Client: The target is a TNase-like domain-containing protein from an unclassified Microbacterium.

Target sequence, possibly one domain of the protein: MAAAEAAEVVAVVDGDTIDVKTSAGESRVRIIGIDTPEIGRDGAAGDCYAIEARNFLDELLYGRKVELQSDSTQADVDAYGRLLRHVDVDGQSAAVLAIAAGTGYEYTYDKSYEGQSDHLAAEAAARDERVGLWGACPSVDR

Starting nanobody, numbered sequentially along the chain: QVQLVESGGGLVQPGRSLRLSCAASGYTISKSIMAWYRQAPGKQRELVASIFPNGFALYADSVKGRFTISRDNGKNTVYLQMNSLKPEDTAVYYCNVLFSDYWGQGTQVTVSS

In silico complex, binder last:
């Protein structure tokens, strides 16, 4: 495992992005290996299940201490300045929990990442049982 | 009014197996993520396994491959099958509804020769 860092979740931006406070200050984190429906902005409609995905992650993480882990297979920061991290709560991957709950998809940007097989298994289970977005949203082809 | 009651703990030799049960009353578990935690003396409580309504399960690295969480919604019960037990597995095991304050009182598991 790459280095782990304790953080407190101070905001949940959407189903795959959080704001955290560390000893170095406040940072925005994009969670590795998950892609959730997009929240609508500037008058644009959001994707089906986007609010539900944010609410799930909010209930899971808001106000809690989490462990942030970088992954040497991935960049440290993305093109938007967000930290790319695995986020663990109580020893469990937040991404795997969200994907299993049907609030997001497994996502591989360029290279496979640590724990990818768990994310894929969670997605397959959620899809096969029509959990969350898989049962509630029309025209989901994944 | 909500009760989670763990059972199945005991004293066993290393390498043996135990099966824990968590029976819920006053709460229907079928739509909840259910979890097993454990706490060894002098240590913080740690999440051991969780199971989603659809049957998908997650495990701590220390128990992966040896423990299996399962649920029987018809009996409103969650199970933890613990194989290849090690002295390090000695702890009080607690059942919990994830994201809630609903906890069982715990069952002791002791692995010793």
């Amino acid at each position: 495992m790459a280095a782990a860092e304790a953080a407190e979740v101070v905001a949940v931006v959407d189903g795959d992005t959080i704001d955290v406070k560390t000893s170095a200050g406040e940072s925005r984190v994009r969670i590795i290996g998950i892609d959730t429906p997009e929240i609508g902005r500037d008058g644009a409609a959001g994707d089906c299940y986007a609010i539900e995905a944010r609410n799930f992650l909010d209930e899971l993480l808001y106000g809690r201490k989490v462990e942030l882990q970088s992954d040497s297979t991935q960049a440290d920061v993305d093109a938007y300045g967000r930290l790319l991290r695995h986020v663990d709560v109580d020893g469990q991957s937040a991404a795997v929990l969200a994907i299993a709950a049907g609030t997001g998809y497994e996502y591989t940007y360029d290279k496979s990442y640590e724990g990818q097989s768990d994310h894929l298994a969670a997605e397959a289970a959620a899809r096969d049982e029509r959990v969350g977005l898989w049962g509630a949203c029309p025209s989901v082809d994944r | 009014q909500v009760q989670l009651v763990e059972s199945g703990g005991g004293l066993v030799q290393p390498g043996r197996s135990l099966r824990l049960s968590c029976a819920a009353s006053g709460y229907t578990i079928s739509k909840s993520i259910m979890a097993w935690y454990r706490q060894a003396p002098g240590k913080q409580r740690e999440l051991v396994a969780s199971i989603f309504p659809n049957g998908f399960a997650l495990y701590a690295d220390s128990v992966k491959g040896r423990f299996t969480i399962s649920r029987d919604n018809g009996k409103n019960t969650v199970y933890l099958q613990m194989n290849s037990l090690k002295p390090e597995d000695t702890a009080v095991y607690y059942c919990n509804v994830l994201f809630s304050d609903y906890w069982g009182q715990g069952t002791q598991v002791t692995v010793s020769s």

Consultant: Every structure and binding outcome here comes from computation, and none is measured.

Client: The first trial is S50F in the binder's CDR2, where the serine has no reliably modelled contacts. Is it expected to increase affinity?

Consultant: No; little change is expected. Neither version settles into a credible pose, so contacts explain nothing here. The starting design remains the running best.

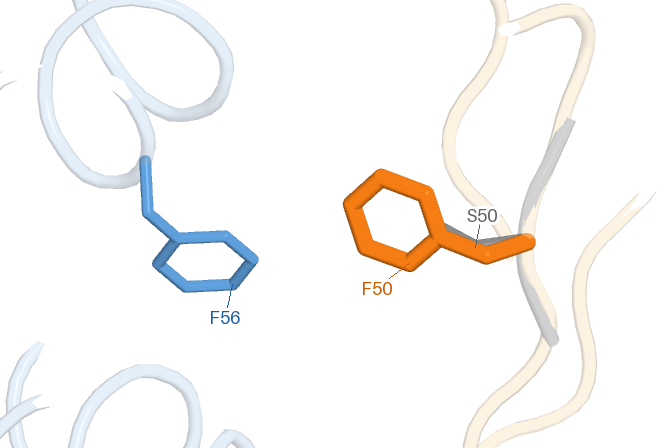
S50F near target F56, with the old binder laid onto the new pose; close-ups show the old side chain gray, the new one orange and target residues blue. Throughout, dashed lines are the polar contacts of just the one model drawn; the text goes by what most predictions agree on, which may be fewer bonds.

Client: L58P changes another CDR2 residue with no established partner. Is complex formation favoured or disfavoured?

Consultant: Disfavoured, by prediction, so L58 stays. The pose is still uncertain. Proline restricts the backbone and lacks an amide hydrogen, which may disturb the nanobody itself.

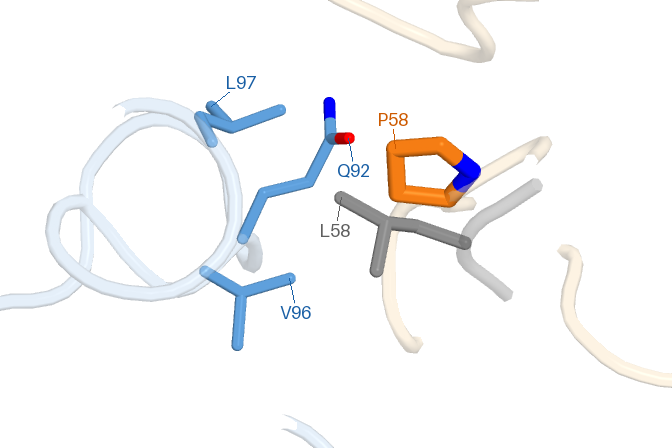
L58P with target Q92, V96 and L97.

Client: In CDR3, F99 likewise has no dependable contacts. True or false: F99Q would cost the binder some binding.

Consultant: False; it gains a great deal of predicted binding. A credible pose appears, with Q99 hydrogen-bonding to the backbone of target F56 and resting against that residue and L60, both helical. An amide probably suits this spot because it can both pack and make polar contacts. F99Q enters the running best.

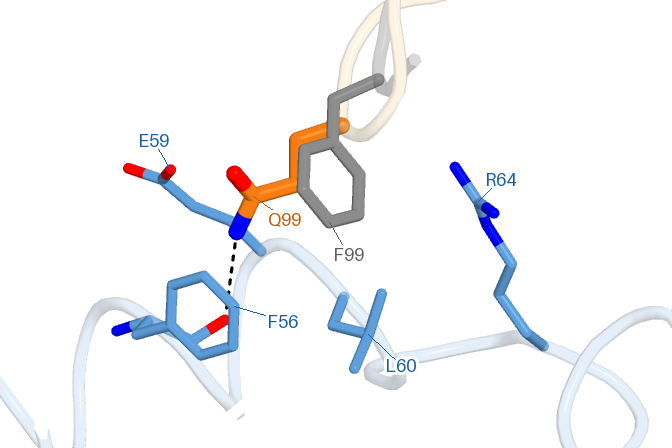
F99Q with target F56, E59, L60 and R64.

Client: Binder F52, in CDR2, lies against target L97, A100 and A101. Is F52Y expected to increase affinity?

Consultant: No; a large decrease is expected, and the pose becomes unreliable. That helical patch has nonpolar side chains and probably accommodates an added hydroxyl poorly. F52 stays.

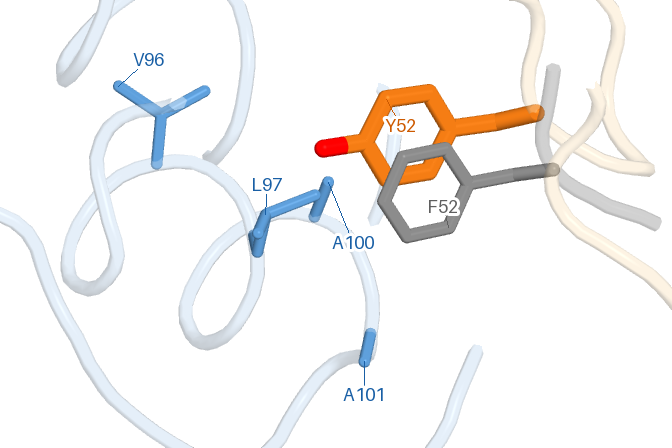
F52Y with target V96, L97, A100 and A101.

Client: The binder's own F56, in CDR2, covers target A100, A121, A122 and A125. Does F56V favour or disfavour the complex?

Consultant: It is strongly disfavoured in the prediction, with no dependable pose left. Alanines leave a shallow, nonpolar surface that a broad ring can cover and valine probably cannot. The phenylalanine stays.

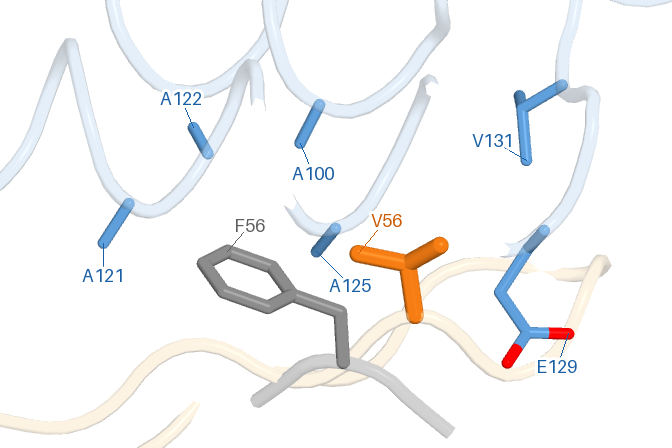
Binder F56V with target A100, A121, A122, A125, E129 and V131.

Client: Take F52Y and F56Y together, at the binder rings that meet L97 and those target alanines. True or false: the pair would cost binding.

Consultant: True, much predicted binding is lost, along with any clear pose. F52Y does that alone, so the effect of F56Y is unknown. Neither is kept.

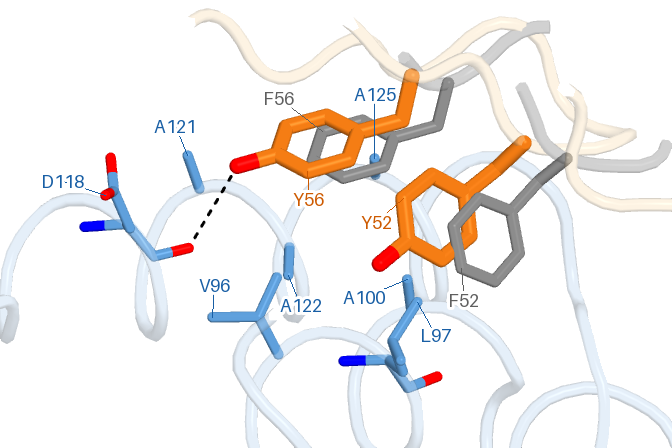
Binder F52Y and F56Y with target V96, L97, A100, D118, A121, A122 and A125.

Client: L98 in CDR3 has no consistent contact with the target. Is L98A expected to increase affinity?

Consultant: Yes, an increase is expected. The binder repositions, the backbone of A98 hydrogen-bonds to R64 on a target strand, and framework Y37 bonds to the backbone of target D90. Binder D101 also comes near D90, a like charge. Removing bulk may let the binder seat better. L98A joins the running best.

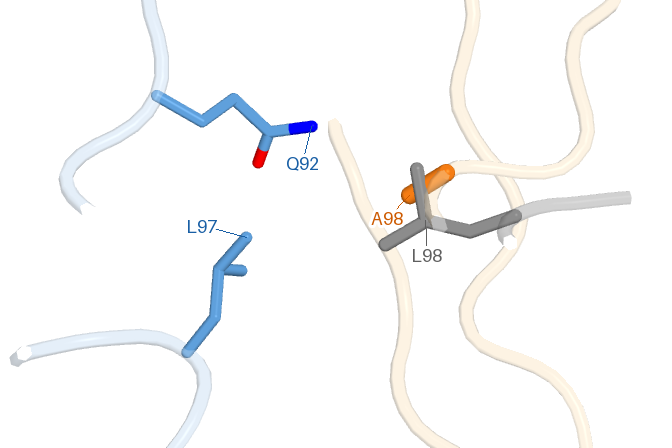
L98A with target Q92 and L97.

Client: Binder S50 now hydrogen-bonds to Q92 in a target loop. Is complex formation favoured or disfavoured by S50G?

Consultant: Heavily disfavoured, as modelled, and the binder can no longer be placed with confidence. Glycine removes the bonding hydroxyl and loosens the backbone, and either could matter. S50 stays.

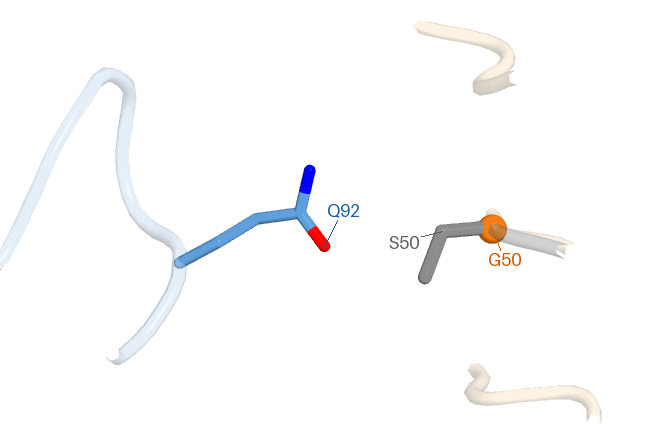
S50G, laid onto the earlier design's pose, with target Q92.

Client: N54 in CDR2 touches target V131. True or false: N54F would cost binding.

Consultant: False; it gains predicted binding. F54 keeps V131 and also reaches E129 on a target helix. The ring likely covers more nonpolar surface, including the glutamate's carbon chain. N54F is carried forward.

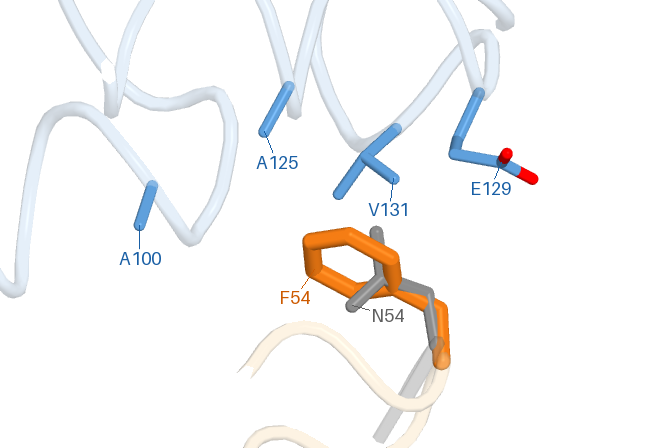
N54F with target A100, A125, E129 and V131.

Client: Binder Q99 at this point rests against target F56 and E59. Is Q99K expected to increase affinity?

Consultant: No; a decrease is expected. K99 forms a salt bridge with E59 and touches L60, while binder F56 and L58 gain contact with target A121 and V96. However, binder A98 and D101 both lose R64, and binder I33 leaves target F56. An exposed salt bridge probably cannot repay those losses. Q99 stays.

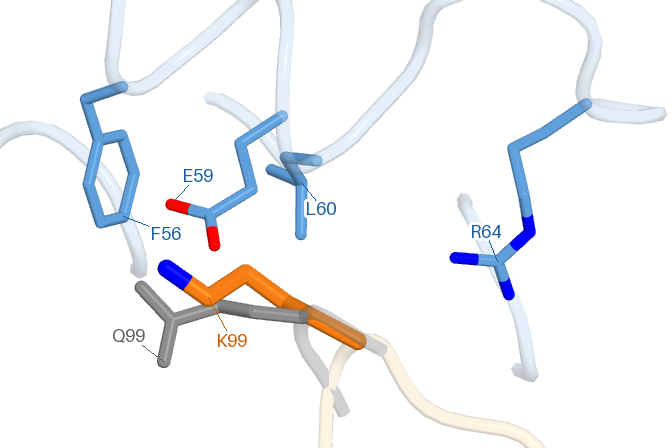
Q99K with target F56, E59, L60 and R64.

Client: Binder F54 meets target E129 and V131, while binder L58 only grazes V96. Is complex formation favoured or disfavoured by F54Y with L58I?

Consultant: Favoured, the prediction says. Y54 keeps the ring's contacts, adds target A100 and A125, and hydrogen-bonds to the backbone of A100. I58 brushes V96 and L97. The new bond is a plausible reason, but the mutations arrive together, so neither can take the credit. Both enter the running best.

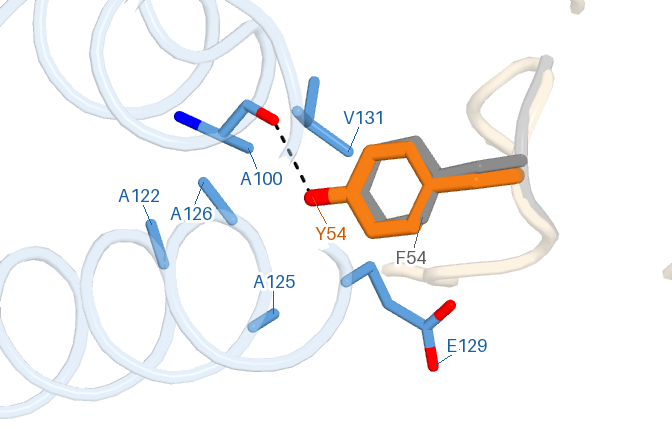
F54Y with target A100, A122, A125, A126, E129 and V131.

Client: I33 in CDR1 leans on the target's F56. True or false: I33R would cost binding.

Consultant: True, the predicted loss is large, and no trustworthy pose remains. A long, charged side chain is probably a poor substitute for a compact hydrophobic one against that ring. I33 stays.

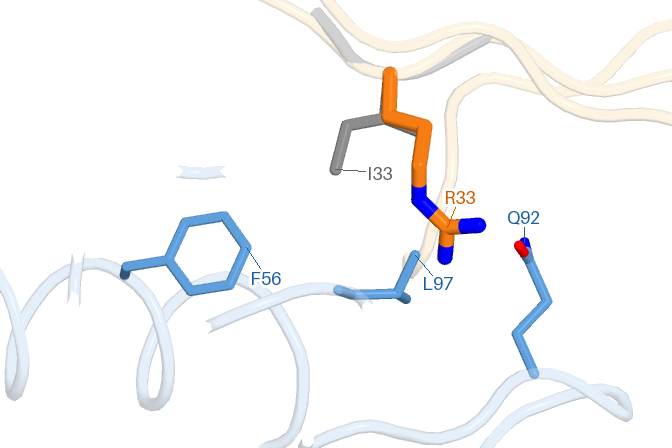
I33R, laid onto the earlier design's pose, with target F56, Q92 and L97.

Client: Back to binder S50 and its hydrogen bond to target Q92. Is S50R expected to increase affinity?

Consultant: No; a steep decrease is expected. R50 lies against target L97 without the Q92 bond, and the binder moves. Its Y37 loses the bonds to D90 and Q92, and its I33 loses target F56. Arginine seems too big for the space, so serine stays.

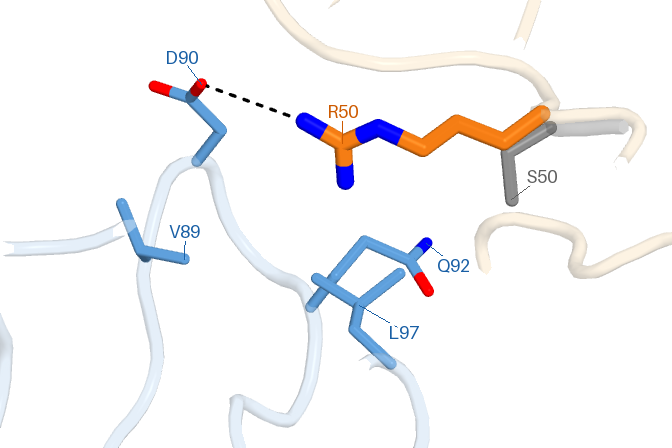
S50R with target V89, D90, Q92 and L97.

Client: Binder I58 makes only glancing contact with target V96 and L97. Does I58Y favour or disfavour the complex?

Consultant: It is predicted to disfavour it. Y58 sits more fully against V96, and binder F56 gains V96 and A121. But binder I33, A98 and Q99 lose their contacts with target F56, R64 and E59 respectively, and binder D61 approaches the similarly charged target D118. The larger ring may tip the binder away from those partners. I58 stays.

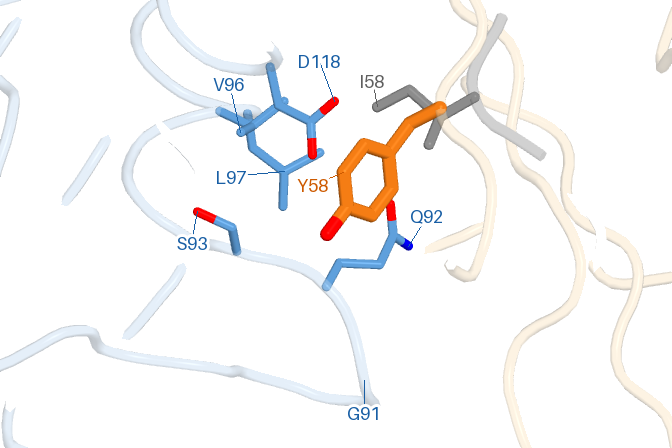
I58Y with target G91, Q92, S93, V96, L97 and D118.

Client: In the current running best, binder F52 still lies on target L97, A100 and A101. True or false: F52Y would cost binding in this setting.

Consultant: True, predicted binding falls sharply. This time the pose holds: Y52 keeps those contacts and hydrogen-bonds to the backbone of V96 and L97, while binder I33 gains L97. The contacts do not explain the loss. Perhaps burying the hydroxyl costs more than its bonds return. F52 stays.

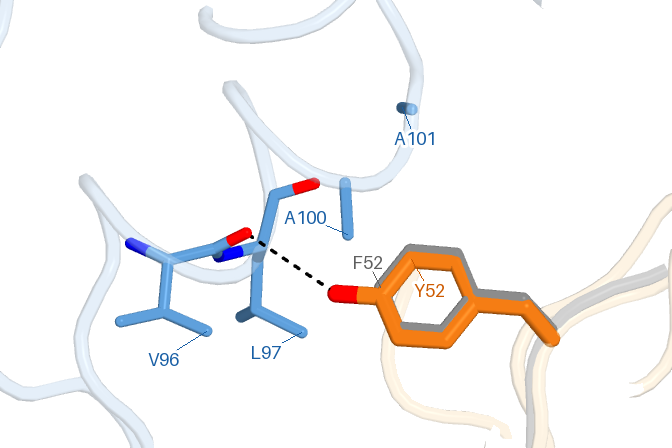
F52Y with target V96, L97, A100 and A101.

Client: Is S50Y, replacing the binder serine that bonds to target Q92, expected to increase affinity?

Consultant: No; a decrease is expected. Y50 presses against Q92 and L97 without that bond. Binder Y37 trades its bonds to Q92 and the D90 backbone for a different one to D90, and A98 loses target R64. Binder Y54 and F56 pick up A126 and A121, but the added bulk apparently upsets the polar network. S50 stays.

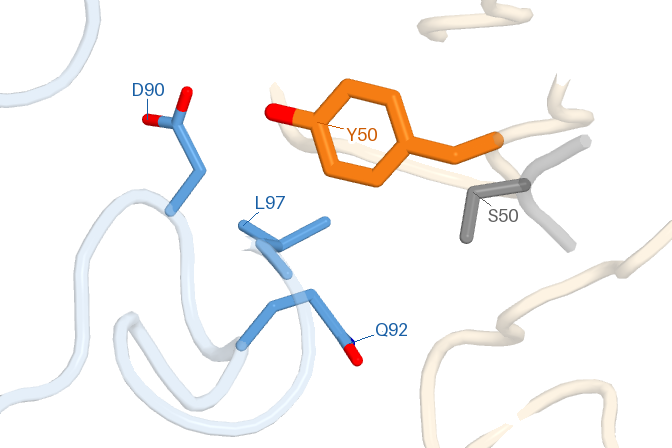
S50Y with target D90, Q92 and L97.

Client: Is complex formation favoured or disfavoured by I58T, where the binder's isoleucine skims target V96 and L97?

Consultant: Disfavoured, according to the prediction. T58 just reaches V96 and no longer meets L97, though binder F56 gains A121. The contacts change little, but a smaller, more polar residue may suit this hydrophobic edge less well. I58 stays.

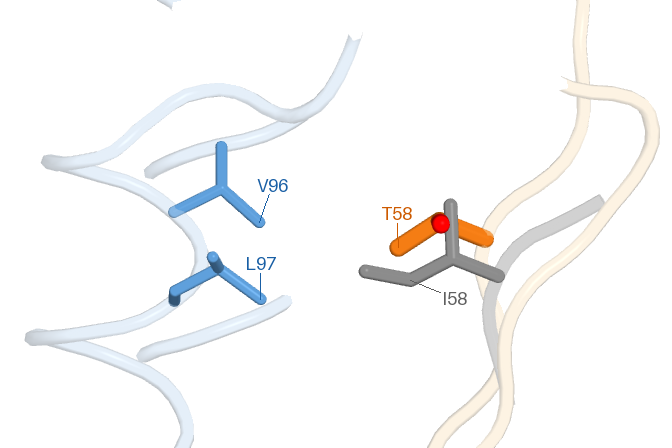
I58T with target V96 and L97.

Client: Binder F52 covers target L97, A100 and A101, while Y54 bonds to the A100 backbone and touches A100, A125, E129 and V131. True or false: F52L with Y54D would cost binding.

Consultant: True, much predicted binding is lost, and the pose is no longer credible. Both rings disappear, and aspartate would put a negative charge near E129. The blame cannot be divided between the mutations, and neither is kept.

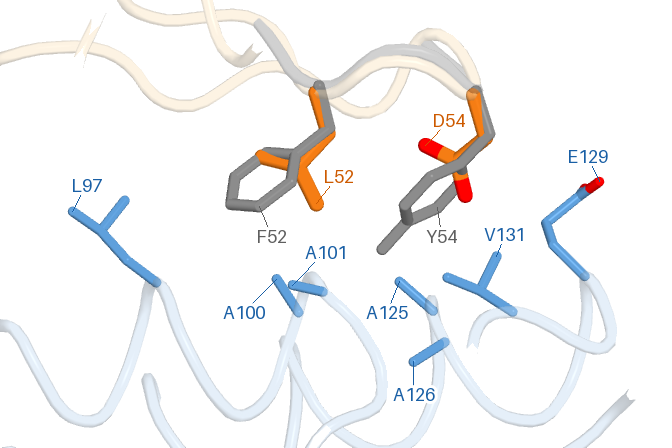
Y54D and F52L, laid onto the earlier design's pose, with target L97, A100, A101, A125, A126, E129 and V131.

Client: Which design is best overall?

Consultant: The one carrying N54Y, L58I, L98A and F99Q relative to the start. It is predicted to bind far better, with a confidently modelled interface.

Its sequence is: QVQLVESGGGLVQPGRSLRLSCAASGYTISKSIMAWYRQAPGKQRELVASIFPYGFAIYADSVKGRFTISRDNGKNTVYLQMNSLKPEDTAVYYCNVAQSDYWGQGTQVTVSS

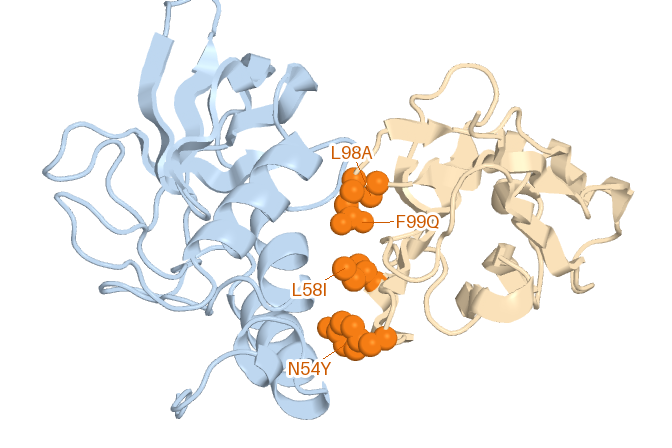
The final complex, with the target pale blue, the binder pale orange and the side chains that differ from the start as orange spheres.

Client: What does this target want from a binder?

Consultant: The predictions favour CDR2 aromatics over the target's alanine-rich helical surface: phenylalanine at 52 against L97, A100 and A101, phenylalanine at 56 over A100, A122 and A125, and a ring at 54 reaching E129 and V131. Tyrosine there also bonds to the A100 backbone. A medium-sized aliphatic residue suits the edge at 58.

At the target's loop, they favour a small hydroxyl at binder 50 for Q92, with framework Y37 bonding to D90 and Q92, and L47 resting on Q92. In CDR3 they favour alanine at 98, whose backbone bonds to target R64, and neutral glutamine at 99 beside target F56 and E59. Hydrophobic binder I33 meets that same target ring.

They argue against tyrosine at binder 52, valine at 56, glycine or bulky residues at 50, arginine at 33, lysine at 99, and proline, tyrosine or threonine at 58. A new hydrogen bond or salt bridge does not ensure a predicted gain, especially when established contacts are lost elsewhere.